# Fitting a nanobody to a Brevibacillus helix-turn-helix protein

A single tyrosine on a target helix lay where all three binding loops (CDRs) of the starting nanobody met. It belonged to a helix-turn-helix domain-containing protein from Brevibacillus.

Target sequence: MQKEISSTITTEERPFYVILEQAKQGDTAALEQVLEHLEPYMKYLANYINMPREDSIQEMKVKFIEILKNNGHL

Starting nanobody: EVQLVESGGGLVQPGGSLTLSCAASGFTVSSFLTAWYRQAPGKKRELVAFILFFGIPLYMDSVKGRFTISRDNAKNSVYLQMNSLRAEDTAVYYCAAFDPDLGLESWGQGTLVTVSS

A model of the two together, with the target as the first chain:
Amino acid sequence: MQKEISSTITTEERPFYVILEQAKQGDTAALEQVLEHLEPYMKYLANYINMPREDSIQEMKVKFIEILKNNGHL
Amino acid sequence: EVQLVESGGGLVQPGGSLTLSCAASGFTVSSFLTAWYRQAPGKKRELVAFILFFGIPLYMDSVKGRFTISRDNAKNSVYLQMNSLRAEDTAVYYCAAFDPDLGLESWGQGTLVTVSS
């Protein structure tokens, strides 16, 4: 475990775009923070998909991760 | 008042192209998640594509590689470019916008796309 870096979000209120760039660079903690931020949006989207809600949310997360990996290399 | 108005639907032959527009008022499109859904006759509404508030687009597998969602912040509008259209793309297409922080969910009235010979 890294040092107590709980301040990366709460202390400075880092802009979402900074966390997003860290996730693009492979930072797994930043990726989890981005996915947590996006989860309410994915829940709205899932309300109108003809498939189990949990499956559709997971599918959207996988697609998002794939896009970040490609943008991080391009 | 949040409003979304779709336009650009019509009749097109298989293999053709069509561009749908979604003009937003009462909010800034760069602050919301905007999505396109479609509903074919007798079927349930399905997600097609969406663009996150920070500009990353995502596509459902059925349209990936054929459809492109884009955003023009100056016109406060979102677009769906549809290429290589197929009969199964025939549907009413709906623009929707979501902001979970504000608890907002807004829908347009829909625009009909018919793909037929």

That tyrosine was the target's Y41. Numbering runs sequentially along each chain rather than following an antibody scheme. Every structure and binding verdict here was computed, not measured. Each design was made from, and compared with, the best one so far, called the parent.

## 1. Position 105

Changing E to D at position 105 left predicted binding about level with the parent, which was kept. In CDR3, glutamate had rested against target Y44 and Y48. The shorter aspartate lost the Y48 packing but still hydrogen-bonded to that residue, which may have been enough.

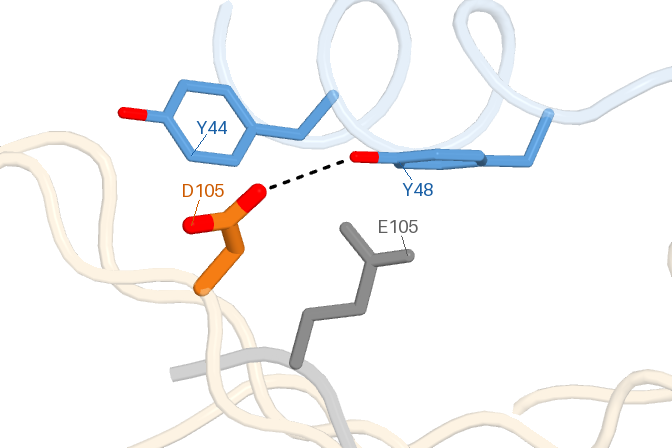
E to D at position 105 beside target Y44 and Y48, with the old side chain gray, the new one orange and target residues blue. Dashes in these pictures mark polar contacts in a single prediction; only those that persist from model to model count as bonds in the text.

## 2. Positions 53, 54 and 59

With F to V at positions 53 and 54 and Y to D at position 59, the binder was expected to hold less tightly than the parent. In CDR2, V53 lost steady contact with target F16, H37 and Y41. Binder F54 had nestled among target F16, Y17, L20, L38 and F64, but valine reached only F16. A new salt bridge from binder D59 to target K63 apparently could not compensate.

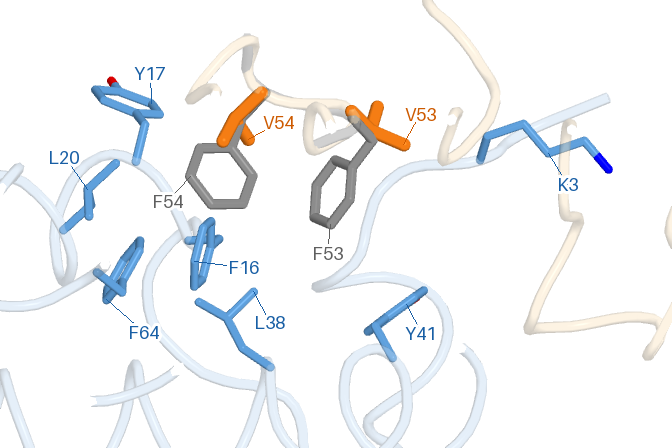
F to V at positions 53 and 54, near target F16, Y17, Y41 and F64.

## 3. Positions 50 and 58

Compared with the parent, F to I at position 50 plus L to M at position 58 brought a large loss of predicted affinity. Binder F50 had covered target L45 and M60, while binder L58 met target K63, F64 and I67. The variant could not be placed reliably, and neither CDR2 mutation could be blamed alone.

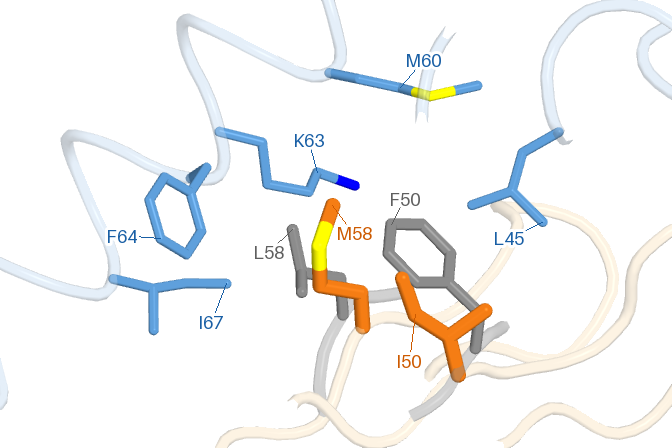
F to I at position 50 and L to M at position 58, near target L45, M60, K63 and I67.

## 4. Position 54

F to Y at position 54 gave a much looser binder in the prediction, with no trustworthy bound structure. Tyrosine adds only a hydroxyl, but that polar group may have been costly to bury near target L20, L38 and F64.

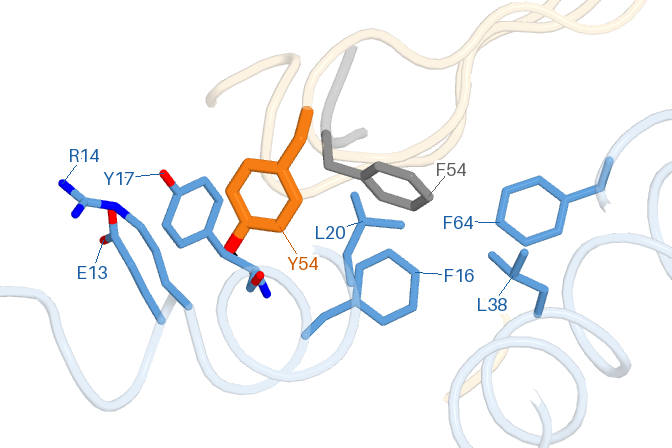
F to Y at position 54 among target F16, Y17, L20, L38 and F64.

## 5. Position 53

After F to V at position 53, modelled binding fell steeply and the binder's placement became uncertain. Valine was probably too small to replace a ring spanning target F16, H37 and Y41. Design 2 included this mutation yet suffered less, a difference the contacts did not settle.

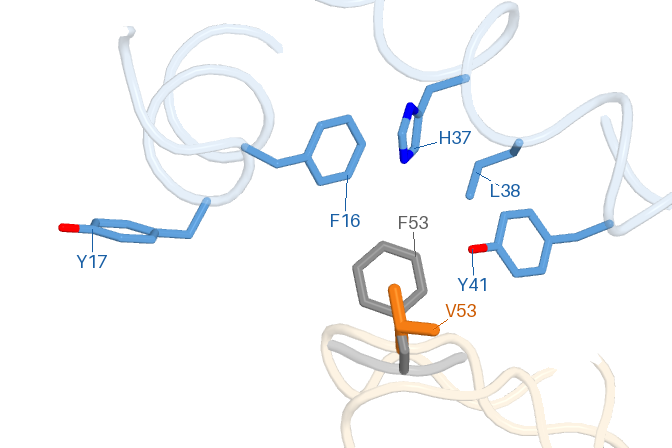
F to V at position 53 beside target F16, H37 and Y41.

## 6. Positions 50, 54 and 105

Combining F to D at position 50, F to W at position 54 and E to D at position 105 made predicted binding far inferior to the parent's. No dependable complex emerged. A charge facing target L45 and M60, or a bulkier ring beside target L20 and L38, could each have hurt.

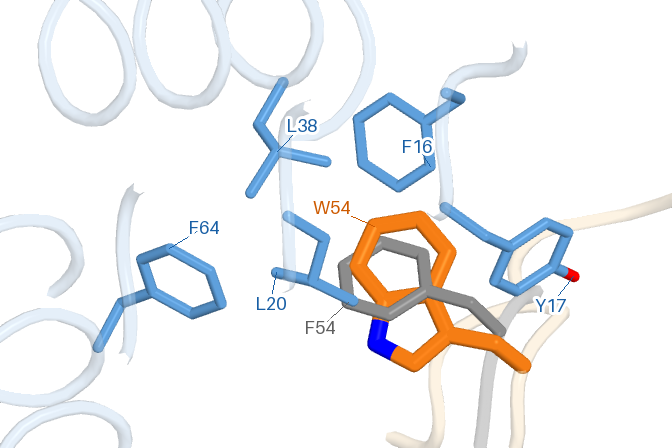
F to W at position 54, overlaid on the parent's pose near target F16, L20 and F64.

## 7. Position 33

The binder with L to I at position 33 was expected to bind far more weakly than the parent. This CDR1 leucine had leaned on target Y41 and L45. Isoleucine branches closer to the backbone and perhaps fitted poorly, though there was no reliable structure to check.

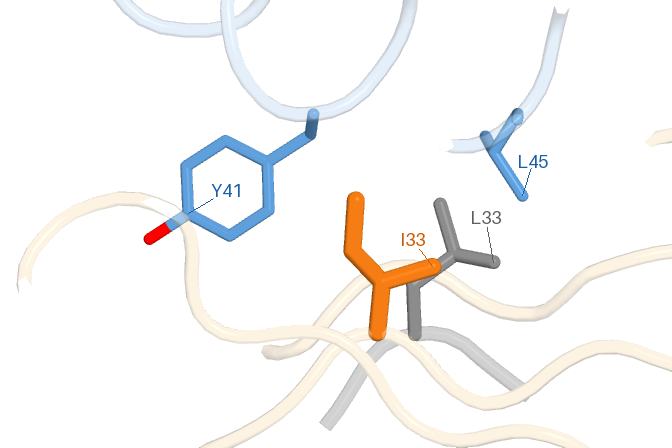
L to I at position 33 beside target Y41 and L45.

## 8. Position 54

Relative to the parent, F to L at position 54 sharply lowered computed affinity and left the binding geometry unresolved. Leucine kept the hydrophobic character, so the pocket around target F16 and F64 seemed to need a broad, flat ring too.

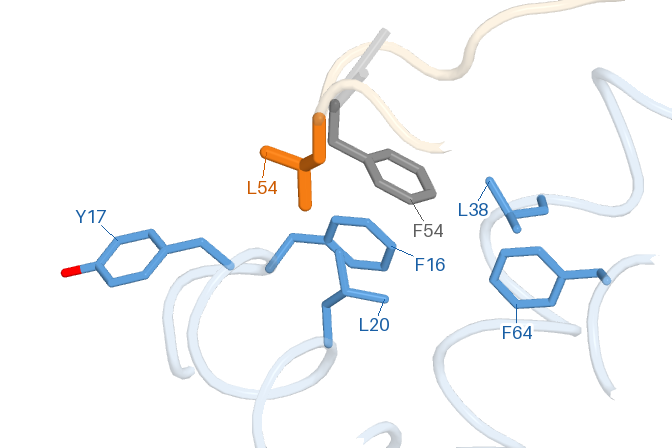
F to L at position 54 among target F16, Y17, L20, L38 and F64.

## 9. Positions 56, 59 and 99

I to L at position 56, Y to D at position 59 and D to R at position 99 gave a predicted near tie, so the parent stayed. Binder L56 met target F64 and I67, as isoleucine had. Binder D59 gained a backbone hydrogen bond to target K63, while position 99 only grazed the target with either charge.

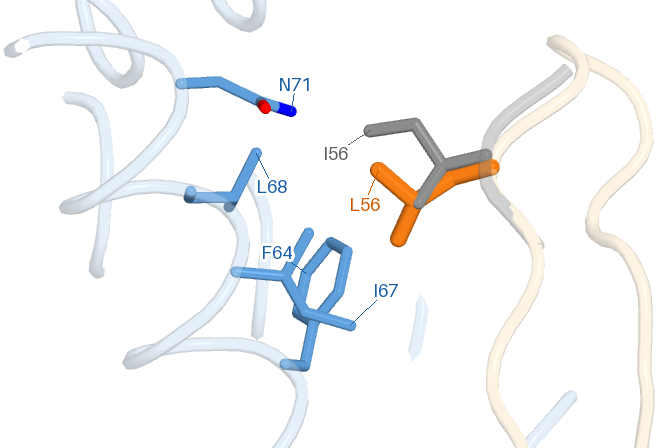
I to L at position 56 beside target F64 and I67.

## 10. Position 54

After F to W at position 54, the binder was predicted to bind much more loosely, with no convincing placement. Tryptophan was presumably too large for the pocket. Together with the tyrosine and leucine results, this suggested a close fit to phenylalanine.

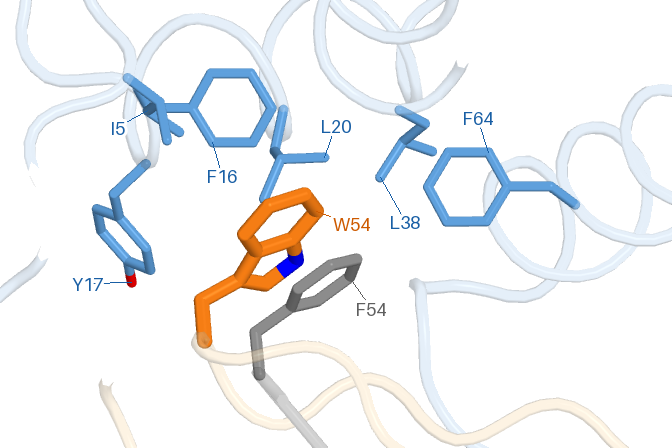
F to W at position 54 among target F16, Y17, L20, L38 and F64.

## 11. Positions 33, 35 and 56

L to W at position 33, A to Y at position 35 and I to Q at position 56 put modelled binding below the parent's. The two large CDR1 rings may have crowded target Y41 and L45, while glutamine offered a polar group to hydrophobic target F64 and I67. Without a reliable complex, both explanations stayed tentative.

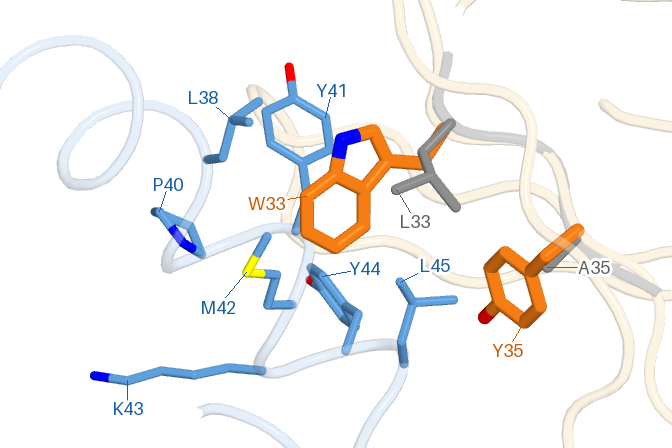
L to W at position 33 and A to Y at position 35, overlaid on the parent's pose near target Y41 and L45.

## 12. Positions 52 and 56

With L to F at position 52 and I to L at position 56, the binder was expected to bind far more tightly, and it became the parent. Binder F52 kept leucine's partners, target L38 and F64, perhaps filling the space more fully. Binder L56 retained target F64 and I67 and added L74. The tie in design 9, which also carried L56, hinted that F52 mattered more, but F52 was never tested alone.

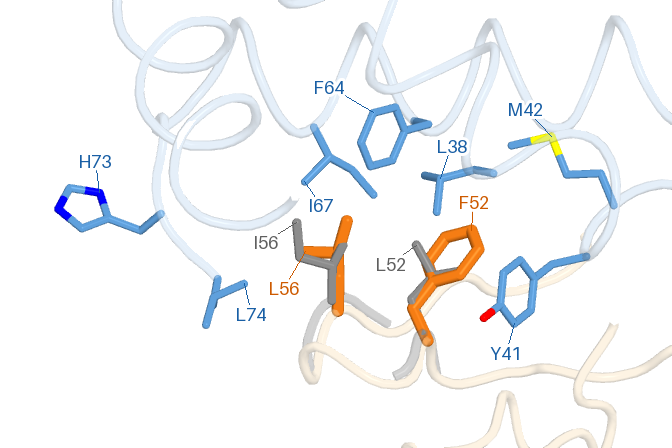
L to F at position 52 and I to L at position 56, near target L38, F64, I67 and L74.

## 13. Position 98

Against this new parent, F to R at position 98 showed a gain in predicted affinity and was carried forward. The CDR3 arginine kept contact with target Y44 but gave up L45. Elsewhere, binder L47 formed a backbone hydrogen bond with target Y48 and binder F52 reached target Y41, while two other hydrogen bonds disappeared. The benefit may have come from this wider resettling.

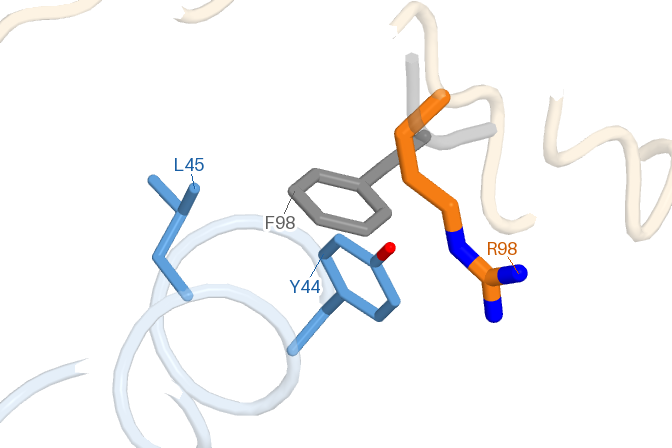
F to R at position 98 beside target Y44 and L45.

## 14. Positions 54, 58 and 98

F to V at position 54, L to F at position 58 and R to L at position 98 yielded a binder computed to be far looser than the parent. Binder F58 kept the same partners, and binder L98 added target Y41 and L45. Binder V54, however, lost target Y17, L38, F64 and L74, making the underfilled pocket the likeliest cause.

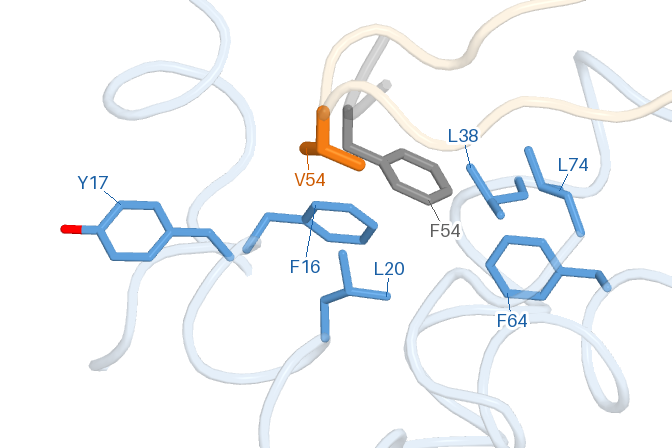
F to V at position 54 among target F16, Y17, L20, L38, F64 and L74.

## 15. Positions 58, 99 and 105

After L to N at position 58, D to N at position 99 and E to D at position 105, predicted binding dropped heavily and no clear pose remained. Changes at 99 and 105 had been tolerated earlier. Suspicion therefore fell on the polar asparagine at 58, where leucine had lain against target M60, K63 and I67.

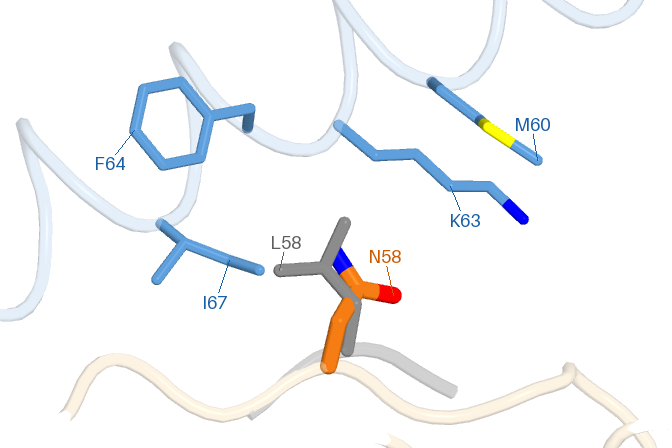
L to N at position 58 beside target M60, K63, F64 and I67.

## 16. Positions 57, 98 and 101

P to V at position 57, R to L at position 98 and D to Y at position 101 made predicted binding superior to the parent's, and all three were kept. Binder D101 had made no lasting contact, whereas tyrosine lay against target H37, P40 and Y41 and hydrogen-bonded to H37's side chain and backbone. Binder L98 touched target Y41 as well as Y44, and binder V57 stayed peripheral. The tyrosine was a plausible contributor, though its effect was not isolated.

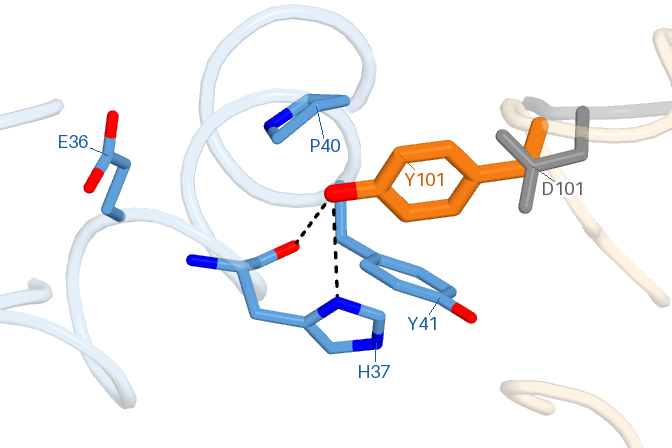
D to Y at position 101 beside target E36, H37, P40 and Y41.

## What this target wants from a binder

Design 16 was the best overall, with predicted binding far above the start. It carried F52, L56, V57, L98 and Y101 in place of the original residues.

Final nanobody: EVQLVESGGGLVQPGGSLTLSCAASGFTVSSFLTAWYRQAPGKKRELVAFIFFFGLVLYMDSVKGRFTISRDNAKNSVYLQMNSLRAEDTAVYYCAALDPYLGLESWGQGTLVTVSS

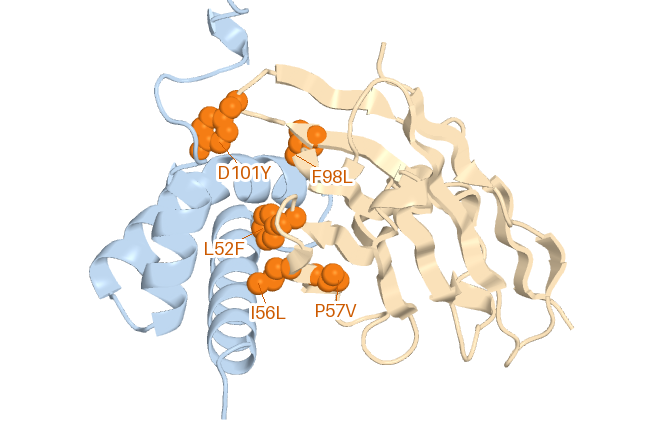
The final complex, with the target pale blue, the binder pale orange and side chains that differ from the start as orange spheres.

The predictions favored an aromatic CDR2 against the target's hydrophobic helices. Binder F52, F53 and F54 together covered target F16, Y17, L20, L38, Y41 and F64, and position 54 preferred phenylalanine to every alternative tried. Leucine beat isoleucine at binder position 33. Binder F50, L56 and L58 extended the nonpolar surface, though the evidence for them came only from combined mutations.

CDR3 looked more adaptable. The favored designs had arginine or leucine at 98, and the best added a tyrosine at 101 that could both pack and hydrogen-bond. The predictions argued against shrinking the CDR2 rings, enlarging the one at 54, or putting polar groups into that hydrophobic contact.